Designing a minibinder for a Bacillaceae ABC system middle component

The target is the middle component of a three-component ABC system from Bacillaceae.

Target sequence: MGVLNKEIQIMQNPALGALLLHYFVEGYLSGKKEESVPIPLVFILLPIIFHNNTLEYLTATRRSSGLRVFVNKMSDSKVSKRDLIIDIHSRASLMKKTTLHSLRLSIATNLLEIDYNSGTVKLPFNSVNRPKRTNLNSKMVKASEKLGYWCSQLTLQEISIILKVGF

Starting binder sequence: MSFLEVLKEELRKYLEKFGFPSSVIDEIEKDADTDGKNFFDKLIDVAEEFGEDNPELYDAFIDLFEAMFIFAFIYVELKKKK

All structures here are predictions, and every effect is computed at the modelled interface rather than measured.

The first mutant, Glu66Asp/Val76Tyr, is a far poorer predicted binder than the starting design, our baseline. In the binder's fourth helix, Glu66 lies against target Phe43 and forms a salt bridge with target Lys96, while Val76 makes no consistent contact. The mutant cannot be placed reliably, so the two replacements cannot be told apart.

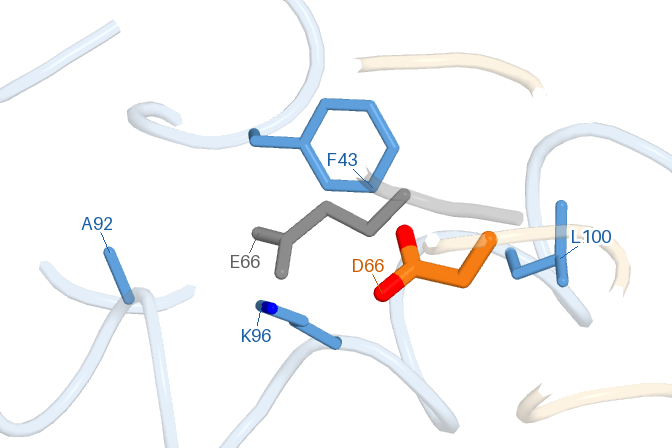
Glu66Asp near target Phe43, Ala92, Lys96 and Leu100, with the old side chain gray, the new one orange and target residues blue. The close-ups each come from a single predicted structure, whose polar contacts are dashed; the text counts only contacts that most of the models share.

With Val76Tyr alone, predicted affinity falls sharply. The tyrosine reaches the target, hydrogen bonding to the Asn117 backbone and touching Ser118, but binder Phe69 loses target Phe43. The bulky ring may gain its peripheral contacts by disturbing how the helix sits.

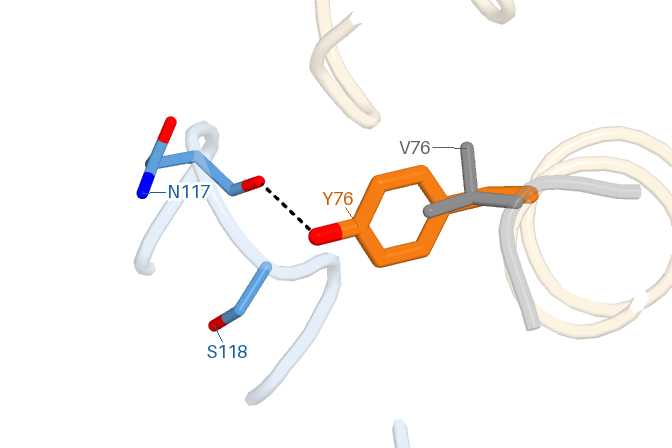
Val76Tyr beside target Asn117 and Ser118.

Ile62Asp/Val76Tyr is computed to be strongly unfavorable and yields no dependable pose. Ile62, also in the fourth helix, normally rests against target Lys96, Lys97 and Leu100. Since Val76Tyr is costly by itself, this pair says little about the aspartate.

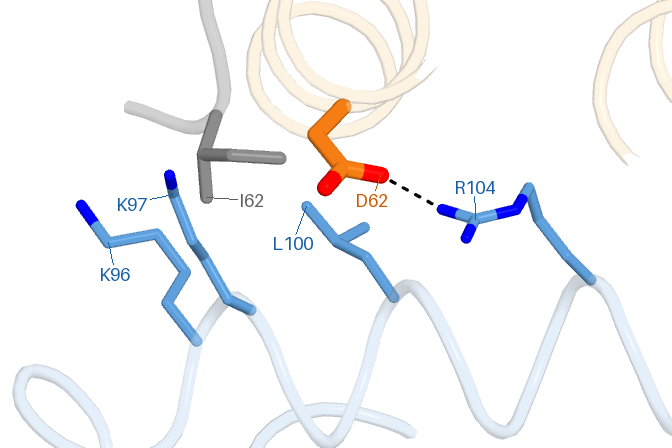
Ile62Asp with target Lys96, Lys97, Leu100 and Arg104.

For Glu66Asp alone, the predicted effect is strongly negative. Aspartate keeps both the Phe43 contact and the Lys96 salt bridge, although binder Ile70 loses Phe43. Perhaps a side chain one methylene shorter holds that bridge only by shifting the helix, but the contacts hardly account for so large a drop.

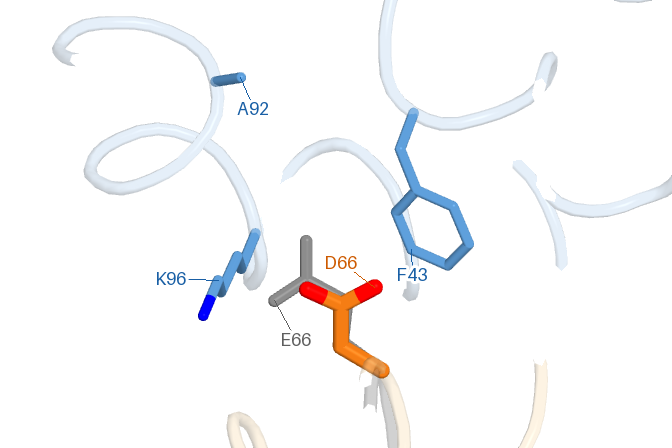
Glu66Asp with target Phe43, Ala92 and Lys96.

Leu4Gln/Ile62Asp greatly decreases predicted affinity, and the binder's position becomes uncertain. Leu4, in the first helix, lies against target Tyr116 and shares a backbone hydrogen bond with it. Two separate hydrophobic contacts turn polar at once, and either could be responsible.

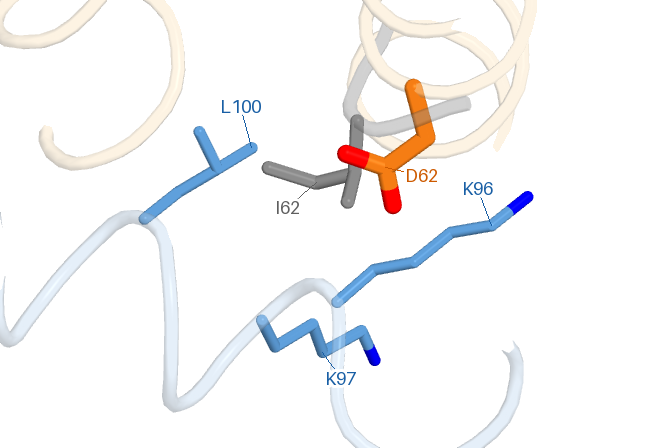
Ile62Asp, laid onto the earlier design's pose, with target Lys96, Lys97 and Leu100.

Leu4Gln by itself also gives a much poorer predicted binder, without a reliable pose. Glutamine could make the same backbone hydrogen bond, so the likelier loss is leucine's nonpolar surface, which covers the Tyr116 ring and may help hold the first helix in place.

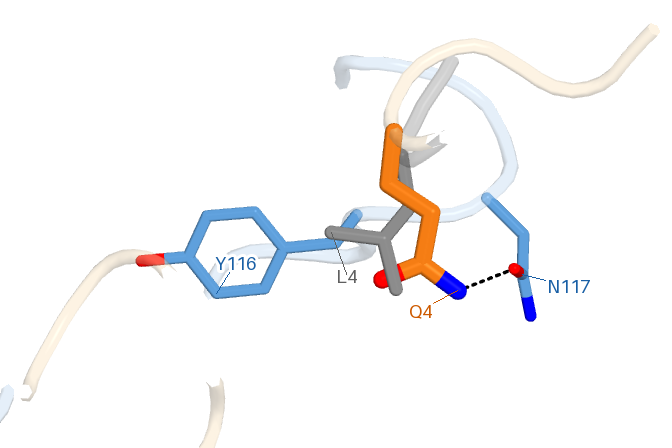
Leu4Gln near target Tyr116 and Asn117.

Predicted affinity falls steeply for Phe40Trp/Phe65Gln, which has no trustworthy placement. Phe40, in the binder's third helix, sits among target Leu100, Leu103, Arg104 and Ile114 and makes a hydrogen bond to Tyr116 through its backbone. Phe65, in the fourth helix, only grazes Leu100. Crowding at the first site or added polarity at the second could be the cause.

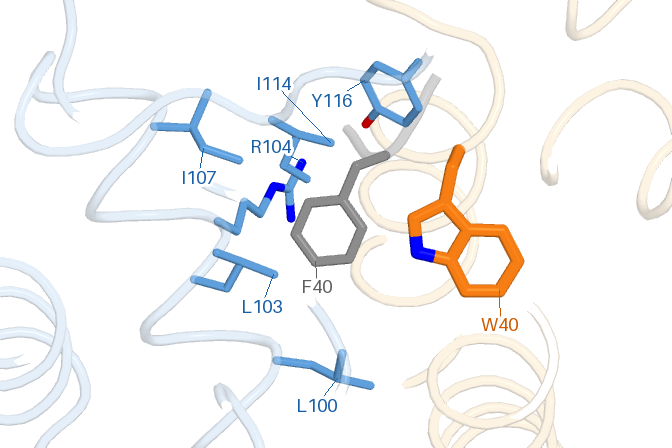
Phe40Trp, laid onto the earlier design's pose, with target Leu100, Leu103, Arg104, Ile107, Ile114 and Tyr116.

Phe40Trp alone is computed to be highly unfavorable, again leaving the pose unresolved. The larger indole probably does not fit the largely hydrophobic pocket that holds phenylalanine. This replacement could explain the previous result, so the effect of Phe65Gln stays unknown.

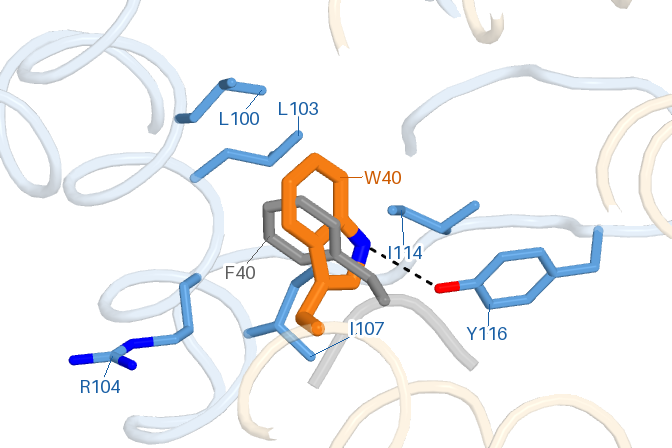
Phe40Trp among target Leu100, Leu103, Arg104, Ile107, Ile114 and Tyr116.

With Ile70Lys/Tyr75Val, predicted affinity increases. Both positions are in the fourth helix. Ile70 touches target Pro40, Phe43 and Phe167; lysine gives up Pro40 but keeps the two aromatic rings, plausibly laying its methylenes against them with its charge toward solvent. Neither residue at position 75 engages the target consistently, and binder Ser2 gains contact with target Asn117. The credit cannot be divided, and both replacements enter the baseline.

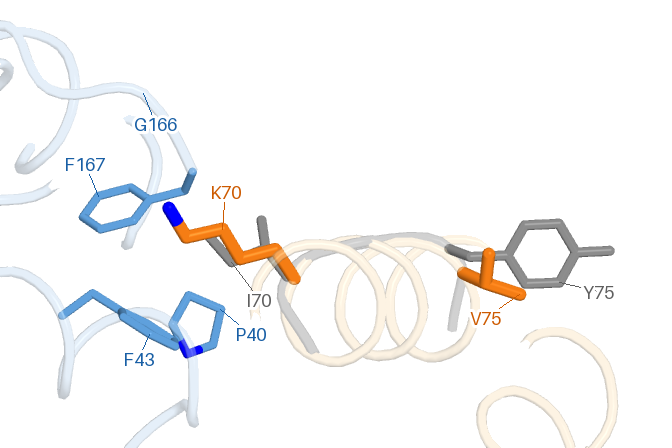
Ile70Lys/Tyr75Val, with target Pro40, Phe43, Gly166 and Phe167.

On this new baseline, Ile62Asp has a large negative predicted effect, and no convincing pose emerges. A carboxylate might seem suited to target Lys96 and Lys97, but binder Asp63, Glu66 and Asp59 already pair with them. Isoleucine probably serves to cover their aliphatic stems and Leu100, where a charge would be costly to bury.

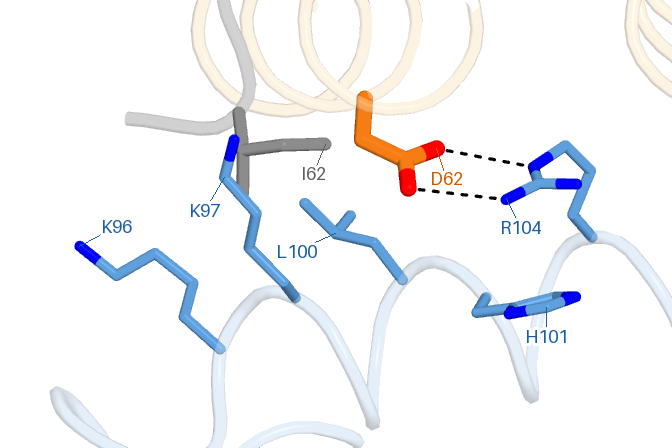
Ile62Asp among target Lys96, Lys97, Leu100, His101 and Arg104.

Phe3Leu/Lys70Glu is a far poorer predicted binder and cannot be positioned with confidence. Phe3, in the first helix, contacts target Ile39, Tyr116, Ser118 and Gly119, with backbone hydrogen bonds to Tyr116 and Asn117. The mutant shrinks this side chain and reverses the binder's charge beside target Phe43 and Phe167, so the cause is ambiguous.

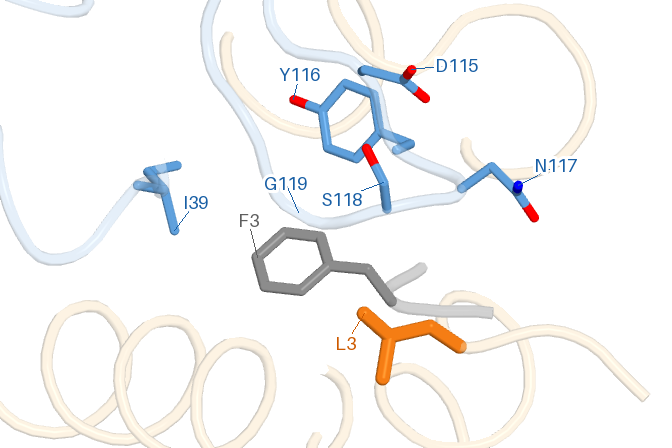
Phe3Leu, laid onto the earlier design's pose, with target Ile39 and the stretch from Asp115 to Gly119.

Asp45Ile/Glu66Gln lowers predicted affinity markedly. In the third helix, Asp45's salt bridge to target Arg104 gives way to a glancing isoleucine contact. Gln66 keeps target Phe43 but offers Lys96 only a neutral hydrogen bond. Binder Phe40 loses Ile114 and its hydrogen bond to Tyr116, while binder Lys70 trades Phe43 for a hydrogen bond to the Phe167 backbone. Removing two salt bridges is a plausible cause, though their shares are unknown.

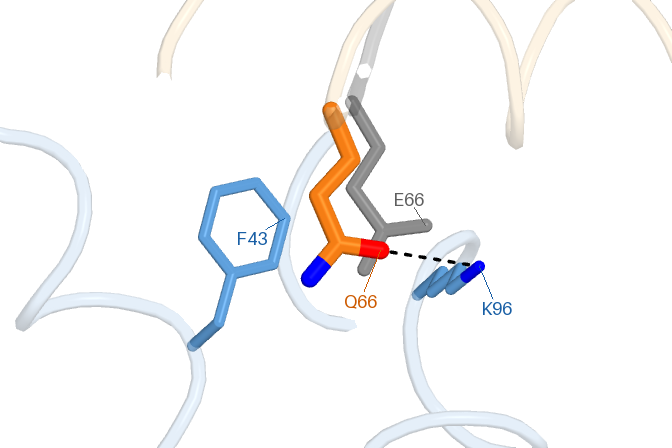
Glu66Gln with target Phe43 and Lys96.

Predicted affinity rises with Phe40Leu. Leucine keeps target Leu103, Arg104 and the hydrogen bond to Tyr116, while giving up Leu100 and Ile114. Binder Ile44 now reaches Leu100, which binder Phe69 leaves, and binder Asp41 settles against Arg104. Together with the tryptophan result, this suggests a tight pocket where a smaller hydrophobic residue lets the third helix sit more snugly. Leu40 joins the baseline.

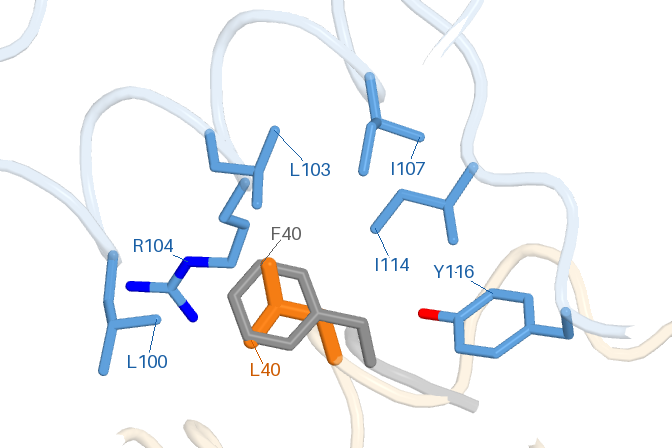
Phe40Leu among target Leu100, Leu103, Arg104, Ile107, Ile114 and Tyr116.

Phe3Leu on its own is computed to be very unfavorable. Leucine retains both backbone hydrogen bonds and still touches target Tyr116 and Gly119, but it loses Ile39 and Ser118. Binder Phe73 and Val76 pick up those two residues, respectively, apparently without compensating. The broad phenyl ring seems necessary to span the gap between Ile39 and the Tyr116 loop.

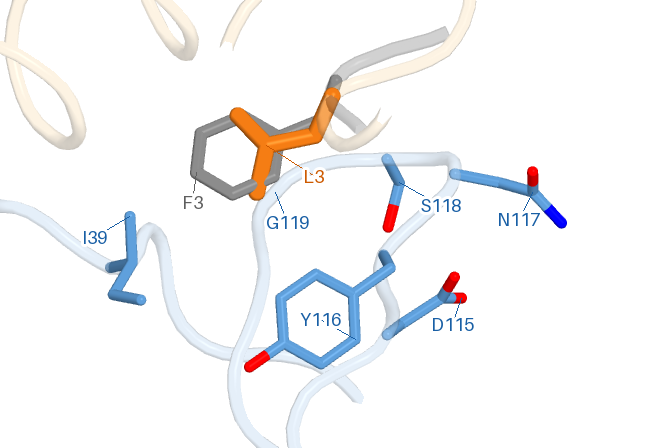
Phe3Leu with target Ile39 and the stretch from Asp115 to Gly119.

For Phe39His/Asp59Val, predicted affinity decreases greatly and the pose is uncertain. Phe39, in the third helix, lies against target Tyr116, and Asp59, in the fourth, forms a salt bridge with target Lys97. A more polar ring or the missing charge could each matter, and neither is tested alone.

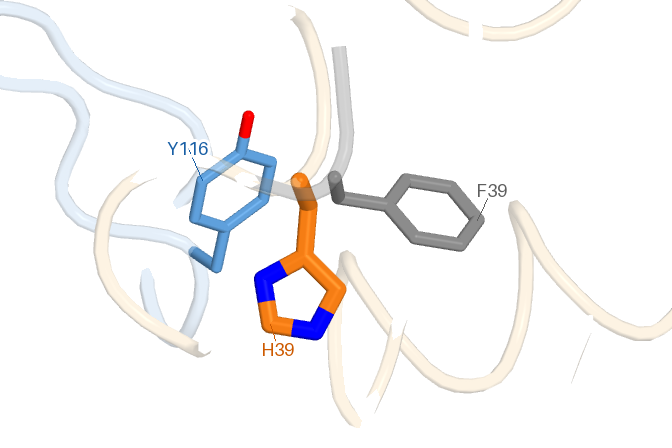
Phe39His beside target Tyr116.

The best design overall is Phe40Leu/Ile70Lys/Tyr75Val, a far better predicted binder than the start, with a confidently modelled interface.

Final binder sequence: MSFLEVLKEELRKYLEKFGFPSSVIDEIEKDADTDGKNFLDKLIDVAEEFGEDNPELYDAFIDLFEAMFKFAFIVVELKKKK

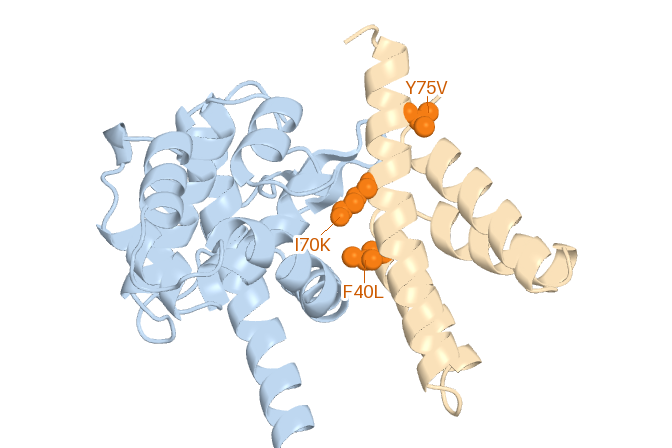
The whole final complex, with the target pale blue, the binder pale orange and side chains that differ from the start as orange spheres.

Against this target, the predictions favor closely fitted hydrophobic side chains bordered by acidic ones. Around target Tyr116, they favor binder Phe3 and Leu4, accompanied by Leu7 and Phe39, with backbone hydrogen bonds to the loop. The pocket by target Leu103 and Arg104 prefers leucine at binder position 40, and target Leu100 is covered by binder Ile44 and Ile62. Binder Phe69, Lys70 and Phe73 cover the patch around target Ile39, Pro40 and Phe43, although Lys70 is supported only together with Val75.

The target's basic residues meet binder carboxylates: Asp41, Asp45 and Glu48 for Arg104, Asp59 for Lys97, and Asp63 and Glu66 for Lys96. Of these, only position 66 is tested alone, and it favors the longer glutamate. The predictions argue against tryptophan at 40, tyrosine at 76, leucine at 3, and polar or charged side chains such as glutamine at 4 and aspartate at 62.